Target, a PF10052 family protein from Bacteriovoracales: MSEELSLPEQLKSQIDRAHWKLLEDHHKRGALLLVSLTEDLVDVGVAIAQDNVQKIKELLDNGHLIRTTEELVAGFDKEENLEFNFIIIQPYVLIQNVKESEDMQ

Starting binder, a nanobody (VHH): QVQLVESGGGLVQPGGSLRLSCAASGSDFGIFRWGWYRQAPGEQRESVASMRNSGRTNYADSVKGRFTISRDNAKNTVALQMNSLKPEDTAVYYCHAAVLTSSGREDYWGQGTQVTVSS

A model of the two together, with the target as the first chain:
């Protein structure tokens, strides 16, 4: 496997899927970010990895990227089978709800 | 930054078992992807087992059913249980951790521990 993948390719290869209970501790350490379904998870990850301040500010201002809150995660805790697609860019963990088309394995 | 120290290698008879352990120091243990690699003299280093942050594992075909990777987040350790060992498993085994940062992918390696399977 080549170690010289582009940043977008590296992030795409790292997309993983996990039950909420695996991810919840990242909220406790203040590192969990929720990405809107209208955004490409890889594109948001690239913006964070490259410290693209203007893009990040835009995503925060329009609500397409948010830091999780106690109220939001309390809702997640009530769902028995809640899973997210996620990527990790230290120190952050980016999560995104699973799209309906992804459930058709 | 993370530092990795392997232990548990040694000499074992064919059919025997060993458990390798990797102690990790540093912060944010829970965000790393973990793996074990091995290298025999004159060979390229090859992946043996890996574990994504989700806990999903992958194994080289030559070790499936015999080796098990696991982690203990409370102790900051990663282990490789090796059963039904064969002479061809003889190699230096390396613990590996990886994470993506704003500076790119960062990989961390231990110093390695020798496993020798011989009668």
């Amino acid at each position: 496997m080549s170690e010289e993948l582009s940043l977008p390719e590296q992030l795409k290869s790292q997309i993983d899927r996990a039950h909420w209970k695996l991810l919840e501790d990242h909220h406790k350490r203040g590192a969990l970010l929720l990405v809107s379904l209208t955004e490409d998870l890889v594109d948001v990850g690239v913006a964070i990895a490259q410290d693209n301040v203007q893009k990040i500010k835009e995503l925060l201002d329009n609500g397409h990227l948010i830091r999780t809150t106690e109220e939001l995660v309390a809702g997640f805790d009530k769902e028995e089978n809640l899973e997210f697609n996620f990527i990790i860019i230290q120190p952050y963990v980016l999560i995104q709800n699973v799209k309906e088309s992804e459930d058709m394995q | 930054q993370v530092q990795l120290v392997e232990s548990g290698g040694g000499l074992v008879q064919p059919g025997g078992s060993l458990r390798l352990s990797c102690a990790a120091s540093g912060s944010d243990f829970g965000i790393f992807r973990w793996g074990w690699y091995r290298q025999a003299p004159g060979e390229q280093r090859e992946s043996v087992a890996s574990m994504r942050n989700s806990g999903r594992t992958n194994y080289a075909d030559s070790v499936k059913g015999r080796f098990t990777i696991s982690r203990d987040n409370a102790k900051n350790t990663v282990a490789l249980q090796m059963n039904s060992l064969k002479p061809e498993d003889t190699a230096v085994y390396y613990c590996h951790a990886a994470v993506l940062t704003s500076s790119g992918r960062e990989d961390y390696w231990g110093q390695g521990t020798q496993v020798t399977v011989s009668s």

Numbering is sequential along each chain, not by an antibody scheme. The site spans a target helix bearing L11 and Q14 and strand segments bearing D16, R17, F86, I88 and Q90. The binder's CDR1 meets I88 and Q90, CDR2 lies around D16, and CDR3 reaches from Q90 to the helix. All structures and binding effects here are computed, and none is measured.

## Mutant 1: I31D/R52K

Binder I31 rests on target I88 and Q90, while R52 forms a salt bridge with target D16 and hydrogen bonds to the S13 and I15 backbone. The mutant underperforms in silico, and the starting design remains the running best. No reliable pose emerges, so neither change can be singled out.

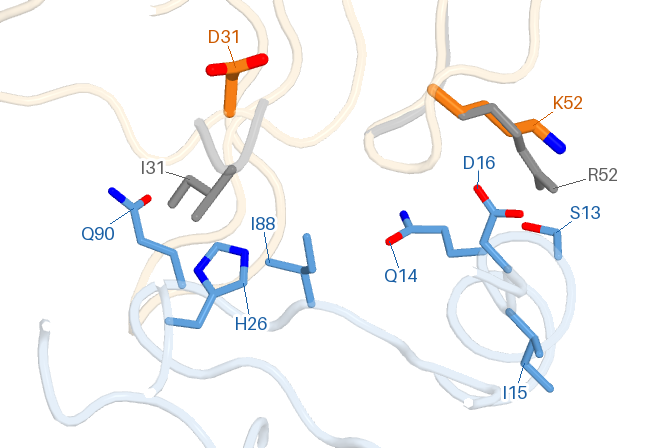
R52K and I31D laid onto the earlier pose near target S13, I15, D16, I88 and Q90, with old side chains gray, new ones orange and target residues blue. Only one of the repeated predictions is pictured each time, with dashes for its possible hydrogen bonds; only those that persist from model to model count as bonds in the text.

## Mutant 2: G30R/R52P/R105N

Binder G30 grazes target H26, R105 grazes Q10, and R52 pairs with D16. Predicted affinity falls. The binder's placement is uncertain, though proline plainly cannot supply arginine's charge or hydrogen bonds.

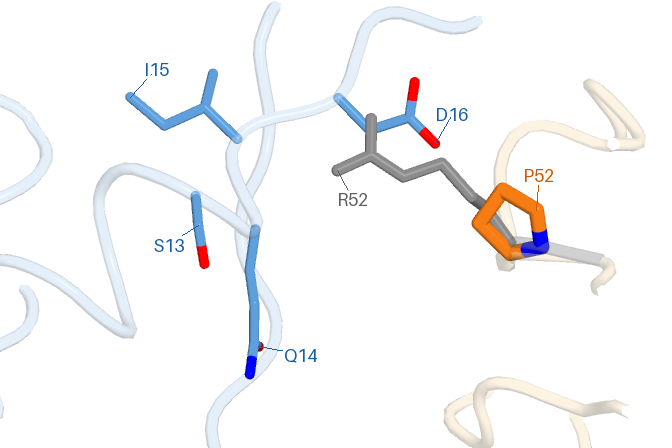
R52P laid onto the earlier pose beside target S13, Q14, I15 and D16.

## Mutant 3: I31L/L100M/R105M

Binder L100 packs against target L11 and Q14 and bonds to Q90 backbone to backbone; I31 sits on I88 and Q90, and R105 brushes Q10. The modelled interface deteriorates. Positions 31 and 100 stay hydrophobic, yet no dependable pose results, and the cause is unclear.

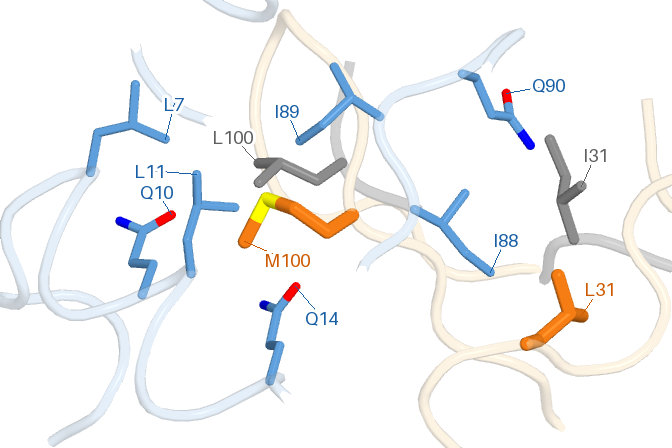
L100M and I31L with target L11, Q14, I88 and Q90.

## Mutant 4: I31D

This change alone replaces the isoleucine lying on target I88 and Q90. The mutant is predicted to bind more weakly. It has no settled pose; in this background, a charged group may not repay the lost hydrophobic packing.

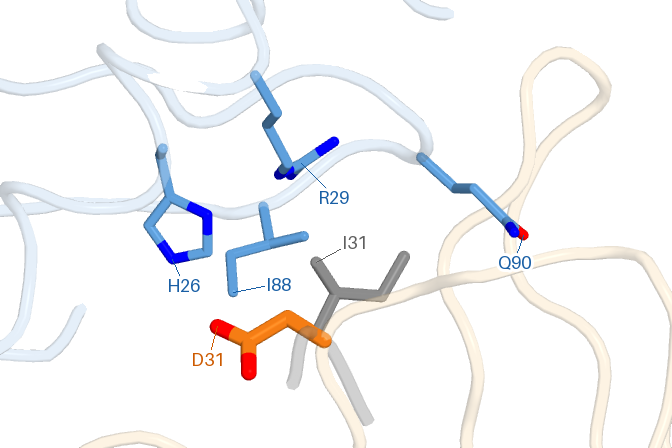
I31D laid onto the earlier pose among target H26, R29, I88 and Q90.

## Mutant 5: S54R/R56Y

Binder S54 hydrogen bonds to target D16 and packs on F86, while R56 pairs with D16 and bonds to the R17 backbone. The pair underperforms in silico. The geometry is unresolved, but arginine may crowd the serine's spot, and tyrosine cannot form a salt bridge.

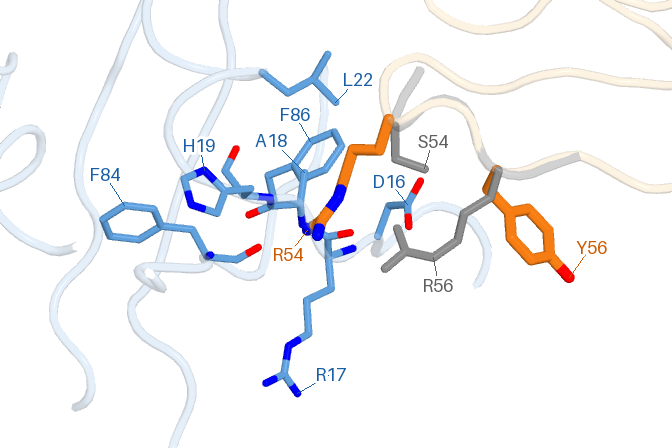
S54R and R56Y laid onto the earlier pose near target D16, R17 and F86.

## Mutant 6: L100R

The leucine being replaced lies against target L11 and Q14. Predicted affinity drops. With no trustworthy pose, one can only suspect that this version of the loop accommodates the charge poorly.

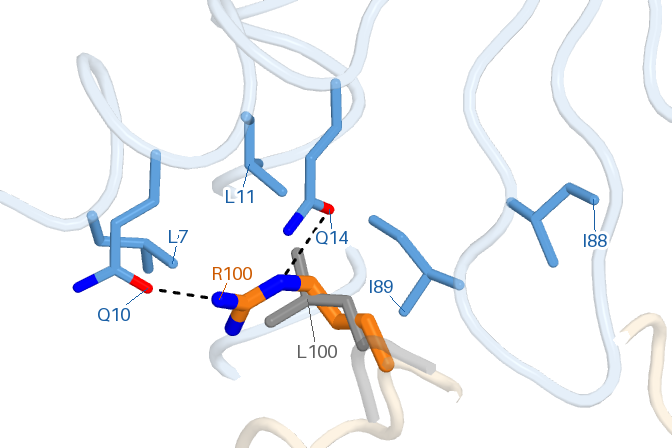
L100R with target Q10, L11, Q14 and I89.

## Mutant 7: R105K

Binder R105 makes only glancing contact with target Q10. The modelled interface deteriorates, and the binder is not placed with confidence. So marginal a contact does not explain the result.

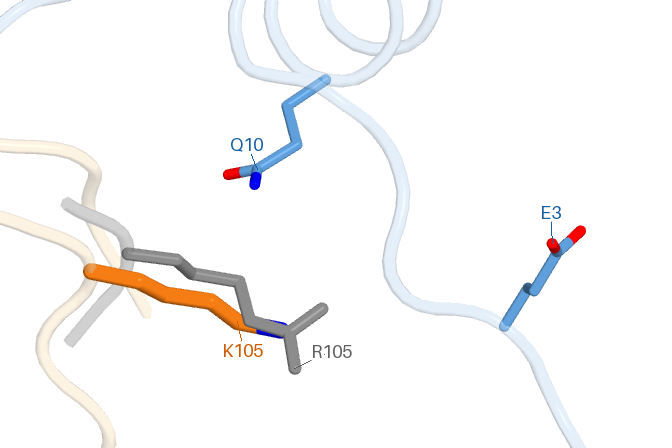
R105K with target E3 and Q10.

## Mutant 8: L100W/S102M

Binder L100 sits on target L11 and Q14, and S102 skims A49 and I89. Weaker binding is predicted. No clear pose forms; tryptophan may be too bulky, but the two changes cannot be separated.

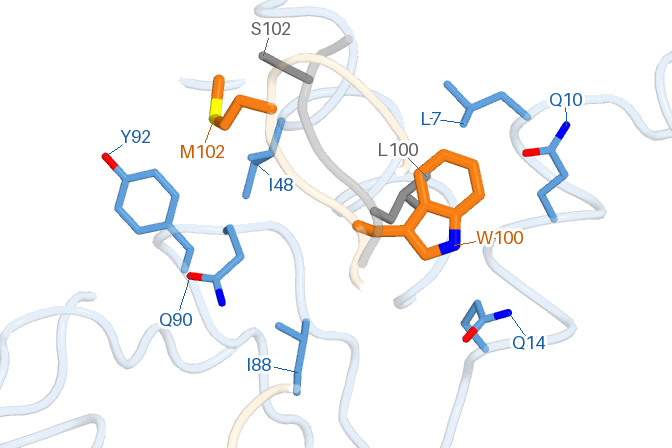
L100W and S102M with target Q10, Q14, I48, Q90 and Y92.

## Mutant 9: I31S/T101F

Both old residues pack on target Q90, and I31 also covers I88. This mutant underperforms in silico, leaving the starting design as the running best. Its pose is doubtful: serine may offer too little surface, or phenylalanine may crowd Q90.

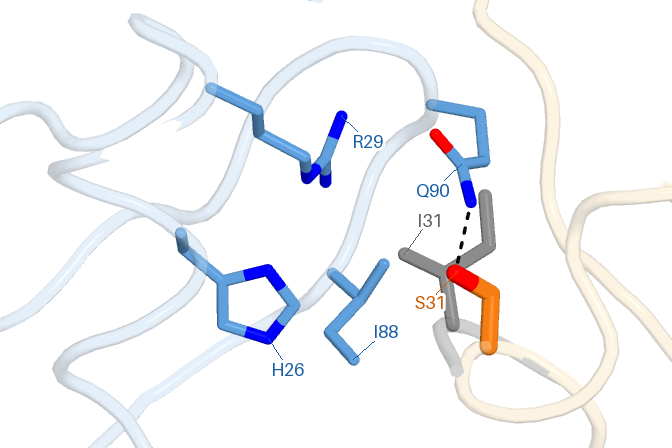
I31S with target H26, R29, I88 and Q90.

## Mutant 10: T101N

Binder T101 leans on target Q90 without a hydrogen bond. Predicted affinity rises sharply, and the mutant becomes the running best. N101 hydrogen bonds to Q90, and binder L100 gains packing on target Q10. The asparagine amide, which both donates and accepts hydrogen bonds, probably helps seat CDR3.

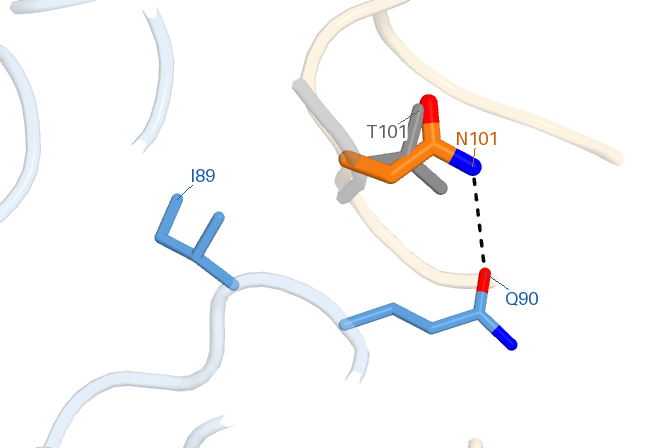
T101N with target I89 and Q90.

## Mutant 11: I31D/L100R/S102M

In the running best, I31 packs on target I88 and Q90, L100 lies on Q10, L11 and Q14, and S102 just reaches A49. The modelled interface improves, and all three changes carry forward.

D31 keeps the packing, hydrogen bonds to Q90 and forms a salt bridge with target R29, which binder D28 gives up. R100 hydrogen bonds to target Q10, packs on L11 and I89, and retains the backbone bond to Q90. M102 spreads over target I48, D51 and Y92 and adds its own backbone bond to Q90. N101 trades its hydrogen bond for packing on Q90, while binder R33 meets target Q14 and N53 gains a backbone bond to D16.

I31D and L100R each underperformed alone, so their value appears to depend on context, perhaps a loop seated by N101 and M102. No single change can take the credit.

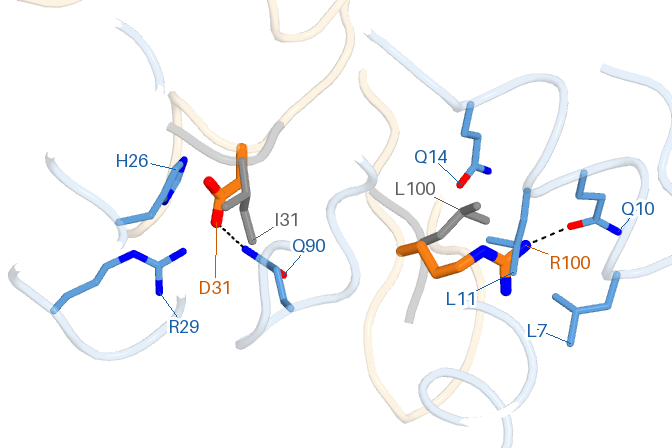
L100R and I31D with target Q10, L11, R29 and Q90.

## Mutant 12: R33K/S54F

Binder R33 packs on target Q14, while S54 hydrogen bonds to D16 and touches F86. The mutant is predicted to bind far more weakly. No credible pose remains, possibly because phenylalanine removes the hydroxyl and adds bulk beside D16.

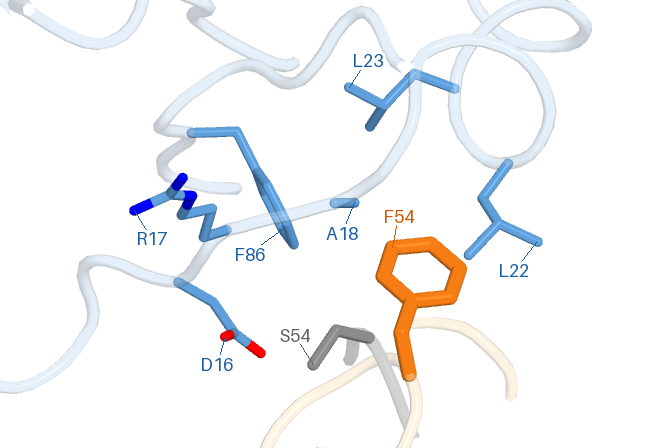
S54F with target D16, R17, L22 and F86.

## Mutant 13: D31V/R33P/M102P

Binder D31 pairs with target R29, R33 touches Q14, and M102 covers I48, D51 and Y92. The modelled interface deteriorates badly, with no firm placement. Valine cannot keep the salt bridge, and proline lacks a backbone NH and may distort either loop.

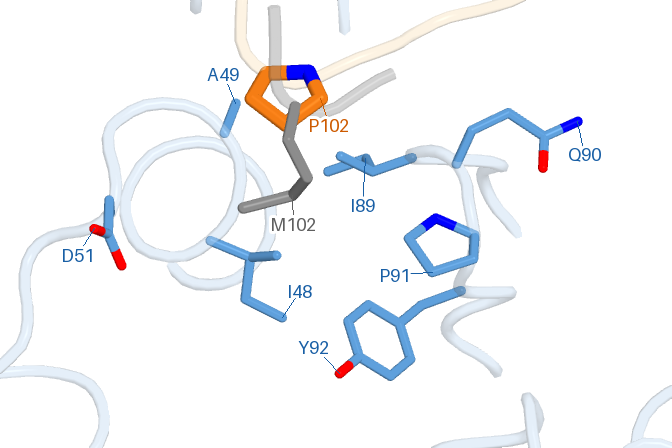
M102P with target I48, D51, Q90 and Y92.

## Mutant 14: S54K/R56L

Binder S54 bonds to target D16, whereas R56 by now only brushes D16 and R17. Predicted affinity falls steeply. The pose is undetermined, but another larger residue at 54 in a losing mutant suggests that space there is tight.

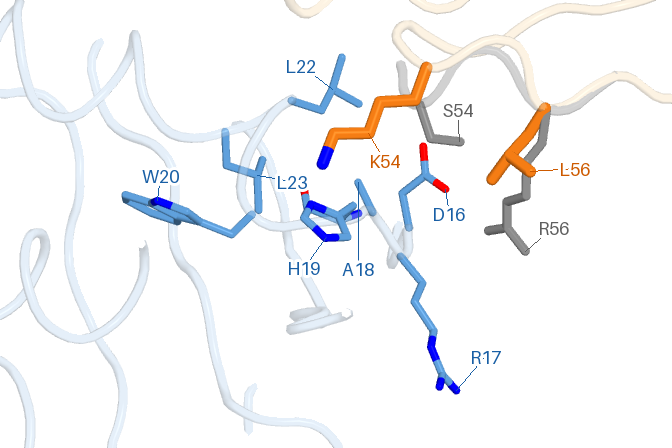
S54K and R56L laid onto the earlier pose near target D16, R17 and L22.

## Mutant 15: D31K/N53R/R56A

Binder D31 pairs with target R29, N53 packs on F86 and I88 and makes a backbone bond to D16, and R56 grazes D16 and R17. The mutant underperforms heavily in silico. It lacks a convincing pose; lysine may repel R29, and arginine may overfill position 53.

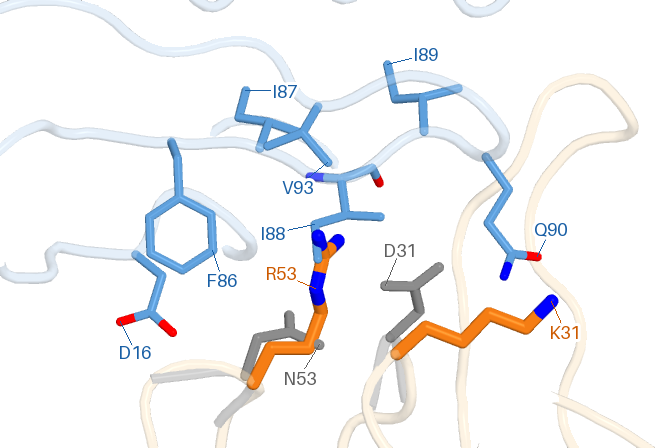
N53R and D31K laid onto the earlier pose near target D16, F86, I88 and Q90.

## Mutant 16: R33N/R100K

Binder R33 rests on target Q14, while R100 bonds to Q10 and packs on L11 and I89. Much weaker binding is predicted, and the pose is unreliable. Lysine keeps the charge but may not match arginine's reach and hydrogen bonding, though R33N could also be responsible.

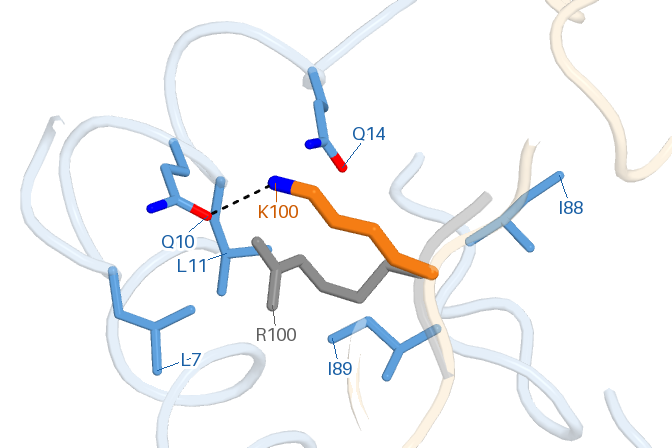
R100K with target Q10, L11, Q14 and I89.

## Mutant 17: R33H/R52K

Binder R33 touches target Q14, and R52 pairs with D16 and bonds to the S13 and I15 backbone. The mutant outperforms the running best in silico and replaces it. H33 makes no persistent target contact, and K52 keeps the backbone bonds and D16 packing without the salt bridge. Binder R56 now packs on target R17, while N53 leaves F86. These contacts do not readily explain the gain, and neither change is isolated.

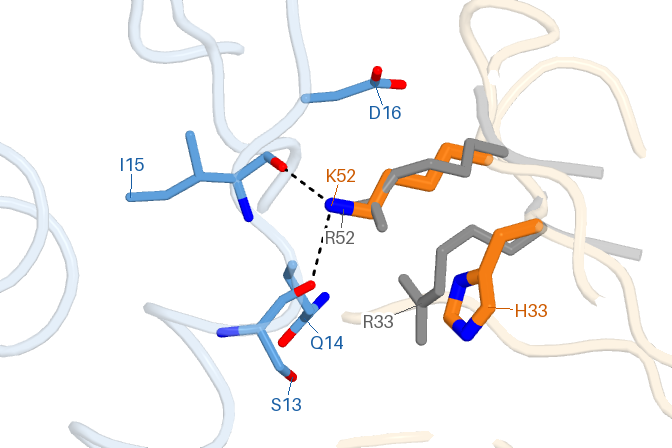
R52K and R33H with target S13, Q14, I15 and D16.

## What the predictions favor

The overall best is mutant 17, which carries I31D/R33H/R52K/L100R/T101N/S102M. It has a confidently modelled interface and is predicted to bind far more tightly than the starting design.

Final sequence: QVQLVESGGGLVQPGGSLRLSCAASGSDFGDFHWGWYRQAPGEQRESVASMKNSGRTNYADSVKGRFTISRDNAKNTVALQMNSLKPEDTAVYYCHAAVRNMSGREDYWGQGTQVTVSS

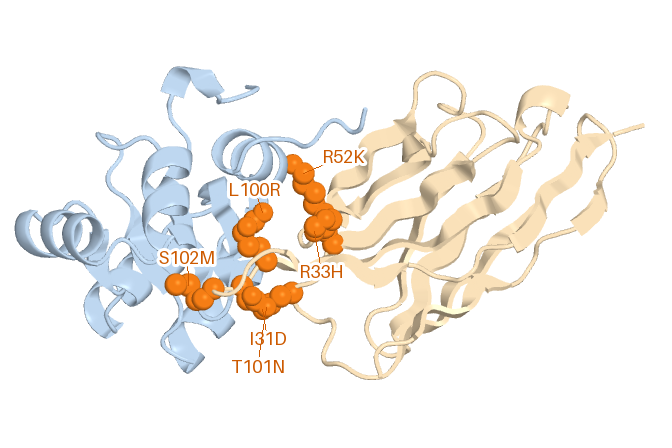
The final complex, with the target pale blue, the binder pale orange and side chains that differ from the start as orange spheres.

Target Q90 is the hub, met by binder D31, V99, R100, N101 and M102. The predictions favor asparagine at 101, the one change that helps on its own. With it in place, they favor a combination: an acid at 31 facing target R29, arginine at 100 bonding to Q10 and Q14, and a flexible hydrophobic residue at 102 over I48 and Y92.

Around target D16, they favor lysine or arginine at 52 to donate hydrogen bonds to the S13 and I15 backbone, with compact polar residues at 53 and 54.

Avoid bulk at 53 and 54, a positive charge at 31, and proline at 33, 52 or 102, bearing in mind that each was tried only alongside other changes. A change that underperforms alone may still suit the target once its neighbors change.